User: The target is the phage gp6-like head-tail connector protein from Alphaproteobacteria.

Target sequence: MISLADAKAYIRVDYDDEDLMIERLIAAAGNHLKSIGVNMDADPLPPSVELAQLLLVGHFFDNRDATGATTTSAIDFGVDRLIAPHREQGI

Starting minibinder: SRLSAQRRKIMKLIDLAARWDAVKIAGDDKALERRLKRQVRARIRALKRLKKEGKLLERIYYRAKAPIKFIEKMIS

All structures and outcomes here are computed predictions, and none has been confirmed by experiment.

How should a candidate with the binder mutation A66W rank against the starting design?

Model: Below it in predicted binding. A66, on the binder's third helix, rests against target Y10. Tryptophan keeps that contact and reaches target A9, but binder P67 loses target L54 and binder F70 loses target D6. The large ring probably crowds its neighbours out of place. The starting design remains the current lead.

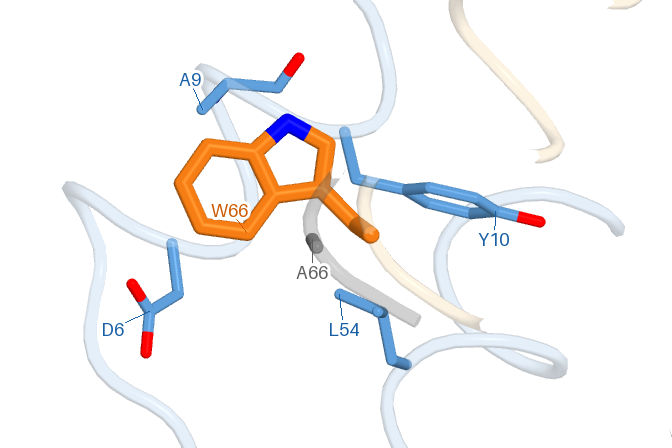
A66W is shown near target D6, A9, Y10 and L54, with the old side chain gray, the new one orange and target residues blue. Here and below, any dashes link polar atoms that lie close in one sampled model; the description keeps to bonds found in a majority of the models.

User: Does Y62D make binding stronger or weaker?

Model: Neither; the predictions are about equal. Binder Y62 lies against target R12, whereas aspartate only grazes target A9 and Y10. Binder R59 moves against R12 despite their like charges, and other contacts shift, including the loss of the salt bridge from binder R63 to target D62. The rearrangement brings no net benefit, so the tyrosine stays.

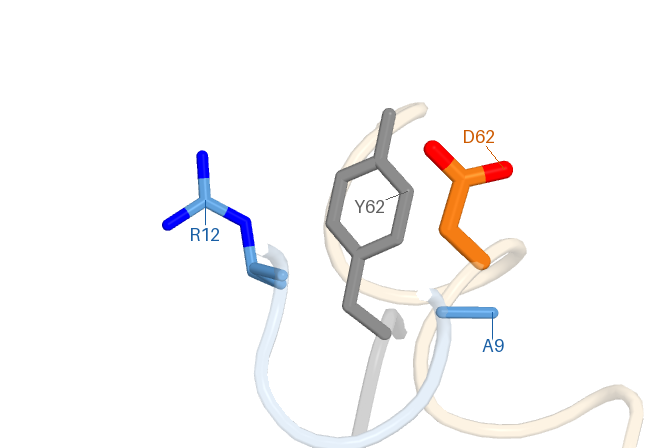
Binder mutation Y62D is shown with target A9 and R12.

User: Is binding preserved, improved or reduced after R7F?

Model: Preserved, as modelled. Neither arginine nor phenylalanine makes a lasting target contact from this spot on the binder's first helix, so the aromatic ring seems to have nothing to bury itself against. The mutation is not kept.

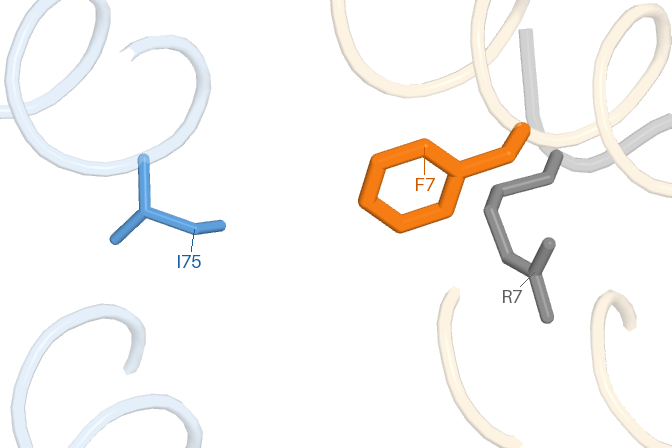
Binder mutation R7F is shown with target I75.

User: Where does R19I rank against the current lead?

Model: Far below it in predicted binding. R19, on the binder's first helix, sits near target R81, and removing one of two adjacent positive charges might be expected to help. With isoleucine, however, the binder cannot be placed reliably on the target, so there are no new contacts to explain the drop. R19 stays.

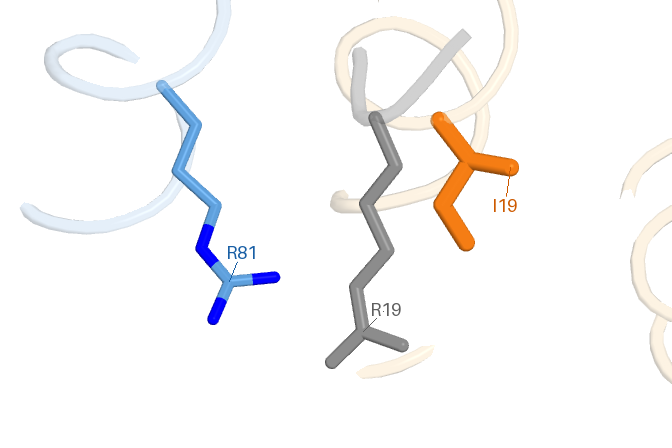
Binder mutation R19I is shown with target R81.

User: Which word fits binding with K69R, stronger or weaker?

Model: Neither, since it is predicted to be about the same. Lysine and arginine both form a salt bridge from the binder's third helix to target D6. Either positive group appears to serve, and the current lead keeps its lysine.

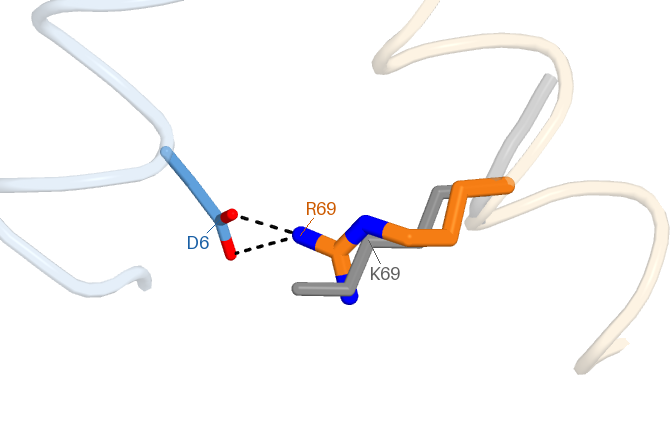
Binder mutation K69R is shown with target D6.

User: Does A66V preserve, improve or reduce binding?

Model: It improves predicted binding. Where alanine meets only target Y10, valine also touches target A9 and L54. Its compact, branched side chain plausibly fills this hydrophobic space without the crowding suggested for tryptophan. Elsewhere, binder M11 gains contact with target F77, and binder R19 is no longer close to target R81. This candidate becomes the current lead, and A66V is carried forward.

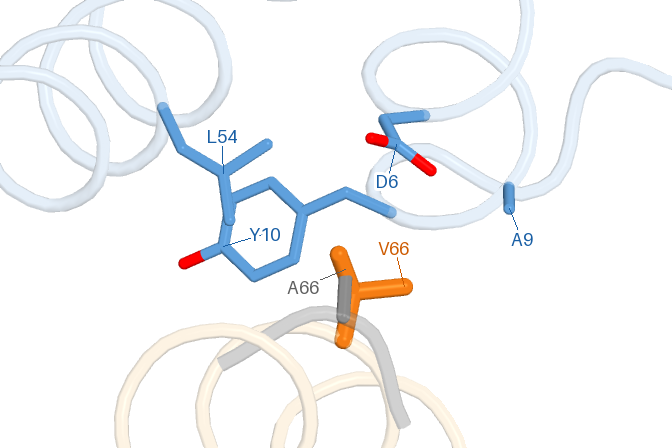
Binder mutation A66V is shown with target D6, A9, Y10 and L54.

User: How does adding M11F rank against the current lead?

Model: Level with it in the predictions. M11, on the binder's first helix, leans on target F77, and phenylalanine does the same. Pairing two aromatic rings apparently offers no more than the flexible methionine already provides, so M11 stays.

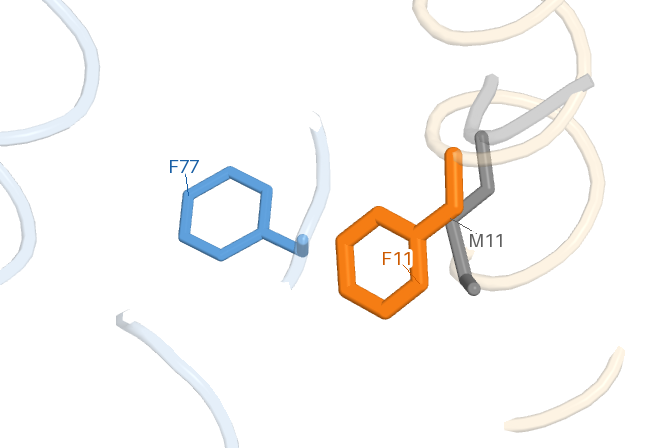
Binder mutation M11F is shown with target F77.

User: Is the I14W candidate a stronger or a weaker binder?

Model: Weaker, by prediction. I14, on the binder's first helix, nestles against target L55 and L82. Tryptophan only brushes L55 and loses L82, although binder M11 picks up target A74. The broad, rigid ring probably fits these leucines less well than a smaller aliphatic side chain. I14 is retained.

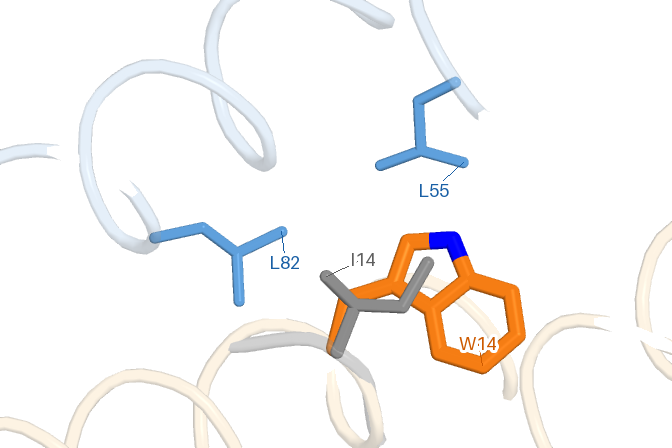
Binder mutation I14W is shown with target L55 and L82.

User: Following L3Y, is binding preserved, improved or reduced?

Model: It is predicted to be preserved. Position 3 lies near the start of the binder's first helix, where neither leucine nor tyrosine consistently reaches the target. Binder R19 comes near target R81 again, with no evident cost. The current lead is unchanged.

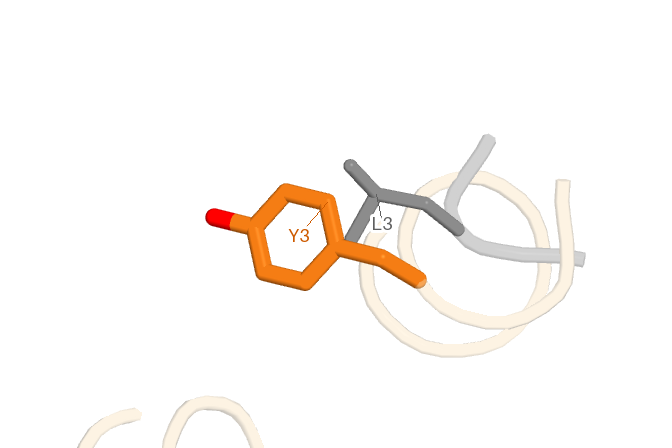
Binder mutation L3Y is shown, with no target residue near enough to draw.

User: Where should D15G be placed relative to the current lead?

Model: Level with it in computed binding. Binder D15 lies against target R81 and forms a salt bridge with it, while glycine hardly reaches that residue. Glycine also tends to destabilize helices, so the contacts do not explain the lack of a penalty. The salt bridge may simply contribute little. D15 stays.

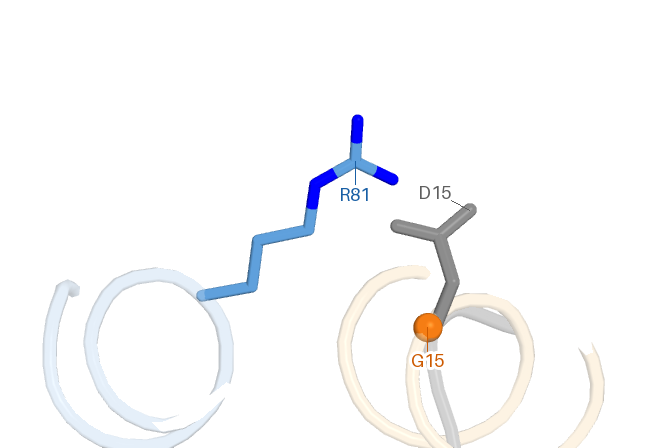
Binder mutation D15G is shown with target R81.

User: Stronger or weaker with P67I?

Model: Stronger, as predicted. P67, in the binder's third helix, contacts target Y10, L51 and L54. Isoleucine keeps Y10 and trades those leucines for target L55, while binder M11 shifts from target F77 to A74. Proline lacks the backbone hydrogen used in helical hydrogen bonding, so the gain could reflect a more regular helix, a better hydrophobic fit, or both. The current lead is now A66V/P67I.

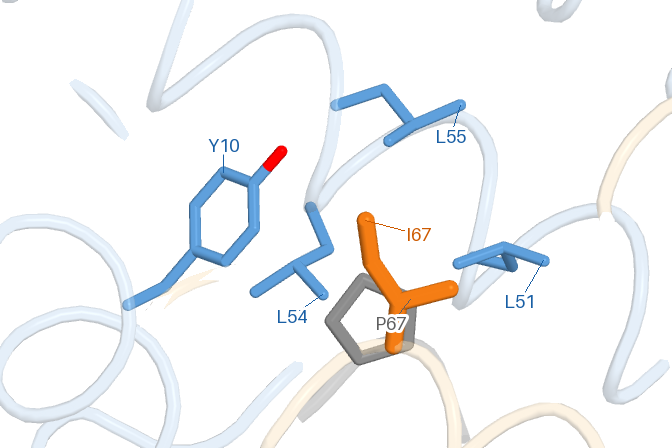
Binder mutation P67I is shown with target Y10, L51, L54 and L55.

User: Is binding preserved, improved or reduced by E58D?

Model: Preserved in the predictions. E58, on the binder's third helix, lies along target R12 and forms a salt bridge to it. Aspartate has the same charge but is one carbon shorter and scarcely reaches R12. Binder M74 gains contact with target L82, so the loss is either minor or offset. E58 stays.

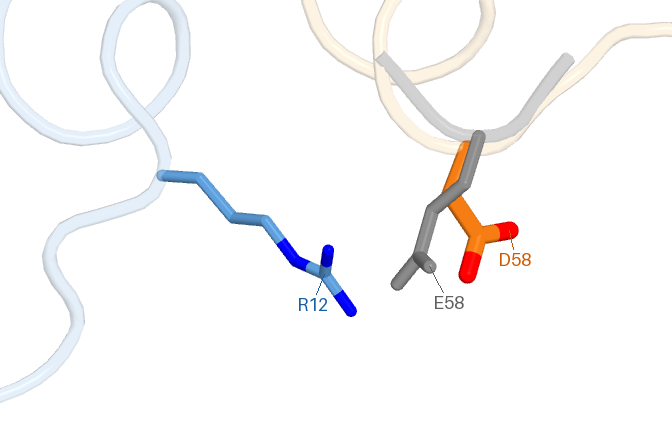
Binder mutation E58D is shown with target R12.

User: How should M11V rank against the current lead?

Model: About level in modelled binding. Binder M11 now touches target A74, and the shorter valine manages the same contact. Together with M11F, this suggests that the position accepts hydrophobic side chains of quite different sizes. The mutation is not carried forward.

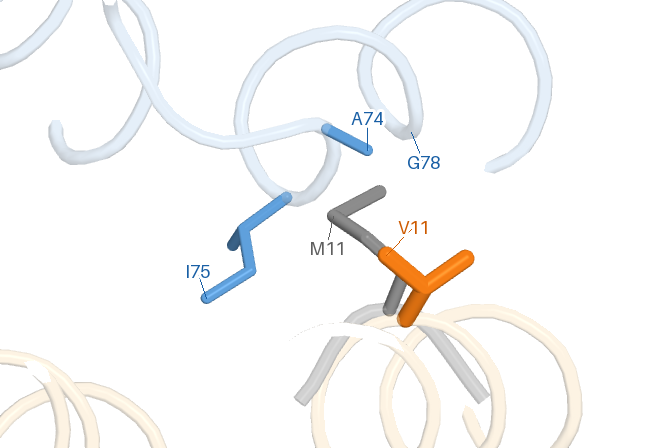
Binder mutation M11V is shown with target A74, I75 and G78.

User: Does R63Y give stronger or weaker binding?

Model: Much weaker predicted binding. R63, on the binder's third helix, rests on target Y10, donates a hydrogen bond to its backbone and forms a salt bridge with target D62. Tyrosine keeps only the packing, and binder E58 also stops packing against target R12.

The Y62D candidate loses the same salt bridge without a penalty, so the likelier cause is the loss of arginine's polar interactions together, or a poor fit of the ring. R63 stays.

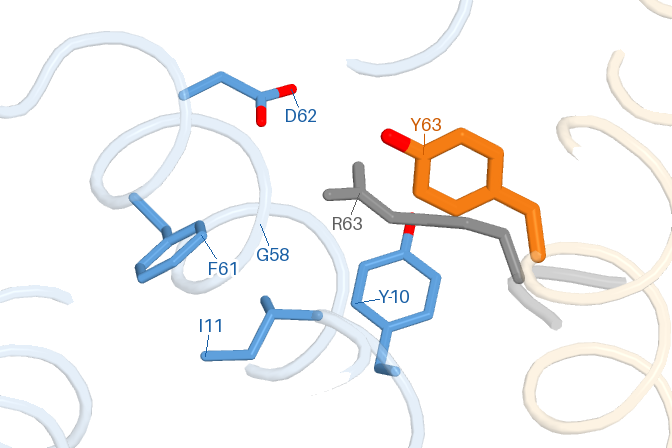
Binder mutation R63Y is shown with target Y10, I11, G58, F61 and D62.

User: Does K69Q leave binding preserved, improved or reduced?

Model: Preserved, as computed. Neutral glutamine gives up the salt bridge to target D6 and finds no stable partner. Binder M11 and E58 also lose their packing against target A74 and R12, respectively. As lysine, arginine and glutamine all fare alike, the charge here seems dispensable. The current lead stands.

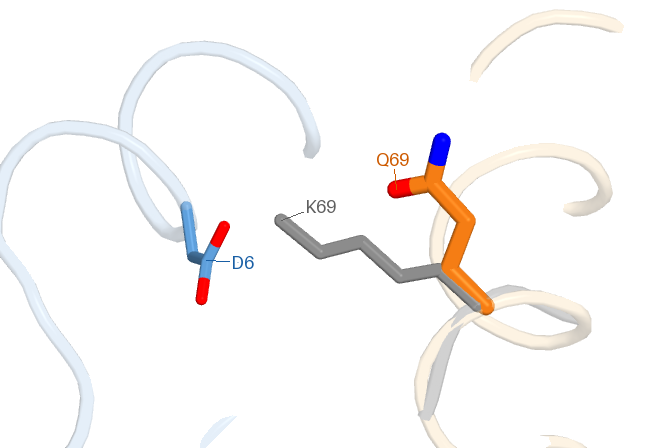
Binder mutation K69Q is shown with target D6.

User: Does V66M rank above, below or level with the current lead?

Model: Level in predicted binding. Methionine keeps valine's contacts with target A9 and Y10 but touches target D6 in place of L54. It is longer than valine, yet its flexibility may let it settle where the rigid tryptophan fits poorly. V66 is retained.

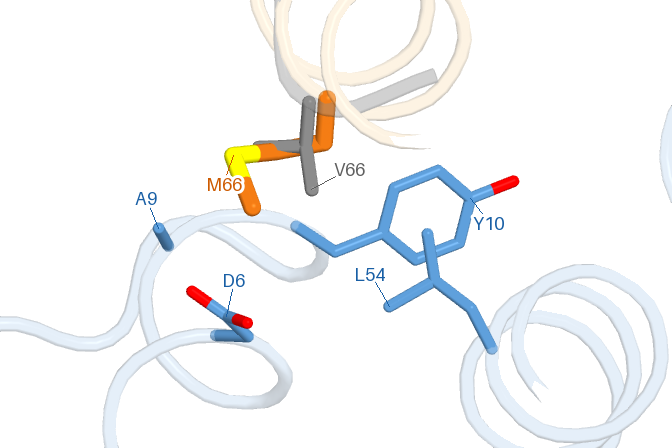
Binder mutation V66M is shown with target D6, A9, Y10 and L54.

User: Is binding stronger or weaker after Y62Q?

Model: Neither; it is expected to be about equal. Glutamine lies against target R12 as tyrosine does, although binder E58 no longer packs there. Since aspartate is also tolerated, binder position 62 does not appear to need an aromatic ring. The current lead is unchanged.

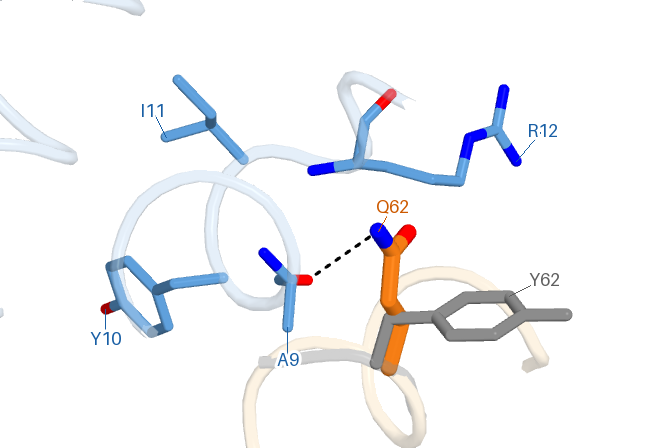
Binder mutation Y62Q is shown with target A9, Y10, I11 and R12.

User: With K73R, is binding preserved, improved or reduced?

Model: Preserved, according to the prediction. K73, near the end of the binder's third helix, forms a salt bridge with target E50. Arginine carries the same charge but holds no steady contact, which suggests that this pairing adds little. K73 stays.

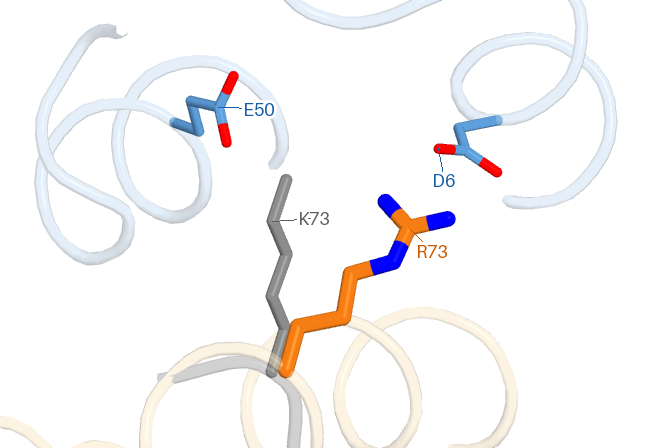
Binder mutation K73R is shown with target D6 and E50.

User: Which candidate is best overall?

Model: A66V/P67I. Its predicted binding is far better than that of the starting design, and its interface is modelled with confidence.

Final sequence: SRLSAQRRKIMKLIDLAARWDAVKIAGDDKALERRLKRQVRARIRALKRLKKEGKLLERIYYRAKVIIKFIEKMIS

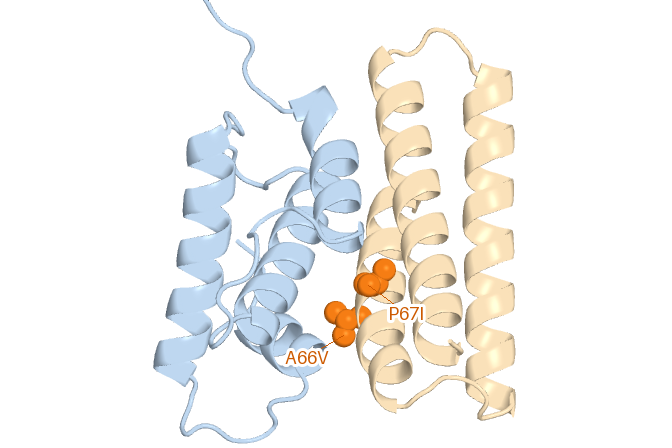
The whole final complex is shown with the target pale blue, the binder pale orange and the side chains changed by A66V/P67I as orange spheres.

User: What does this target want from a binder?

Model: The predictions favor medium-sized hydrophobic side chains against the patch formed by target A9, Y10, L54 and L55. That means valine or methionine at binder position 66 and isoleucine rather than proline at 67. They also favor keeping binder I14 against target L55, G78 and L82, and binder R63, which reaches both the backbone of target Y10 and the charge of target D62.

In the final model, binder F70, I71 and M74 extend the packing over target residues including P47, L51 and L54. Binder A18 and I25 meet target L82 and P85, respectively, and binder D21 hydrogen-bonds to target S48 and H86. These binder positions are not varied, so their preferences remain open.

Predicted binding is largely indifferent to the mutations tried at binder positions 3, 7, 11 and 62, and the salt bridges from 15, 58, 69 and 73 can each be lost singly. The predictions argue against tryptophan at 14 or 66, and most strongly against R63Y and R19I, although the contacts leave the R19I penalty unexplained.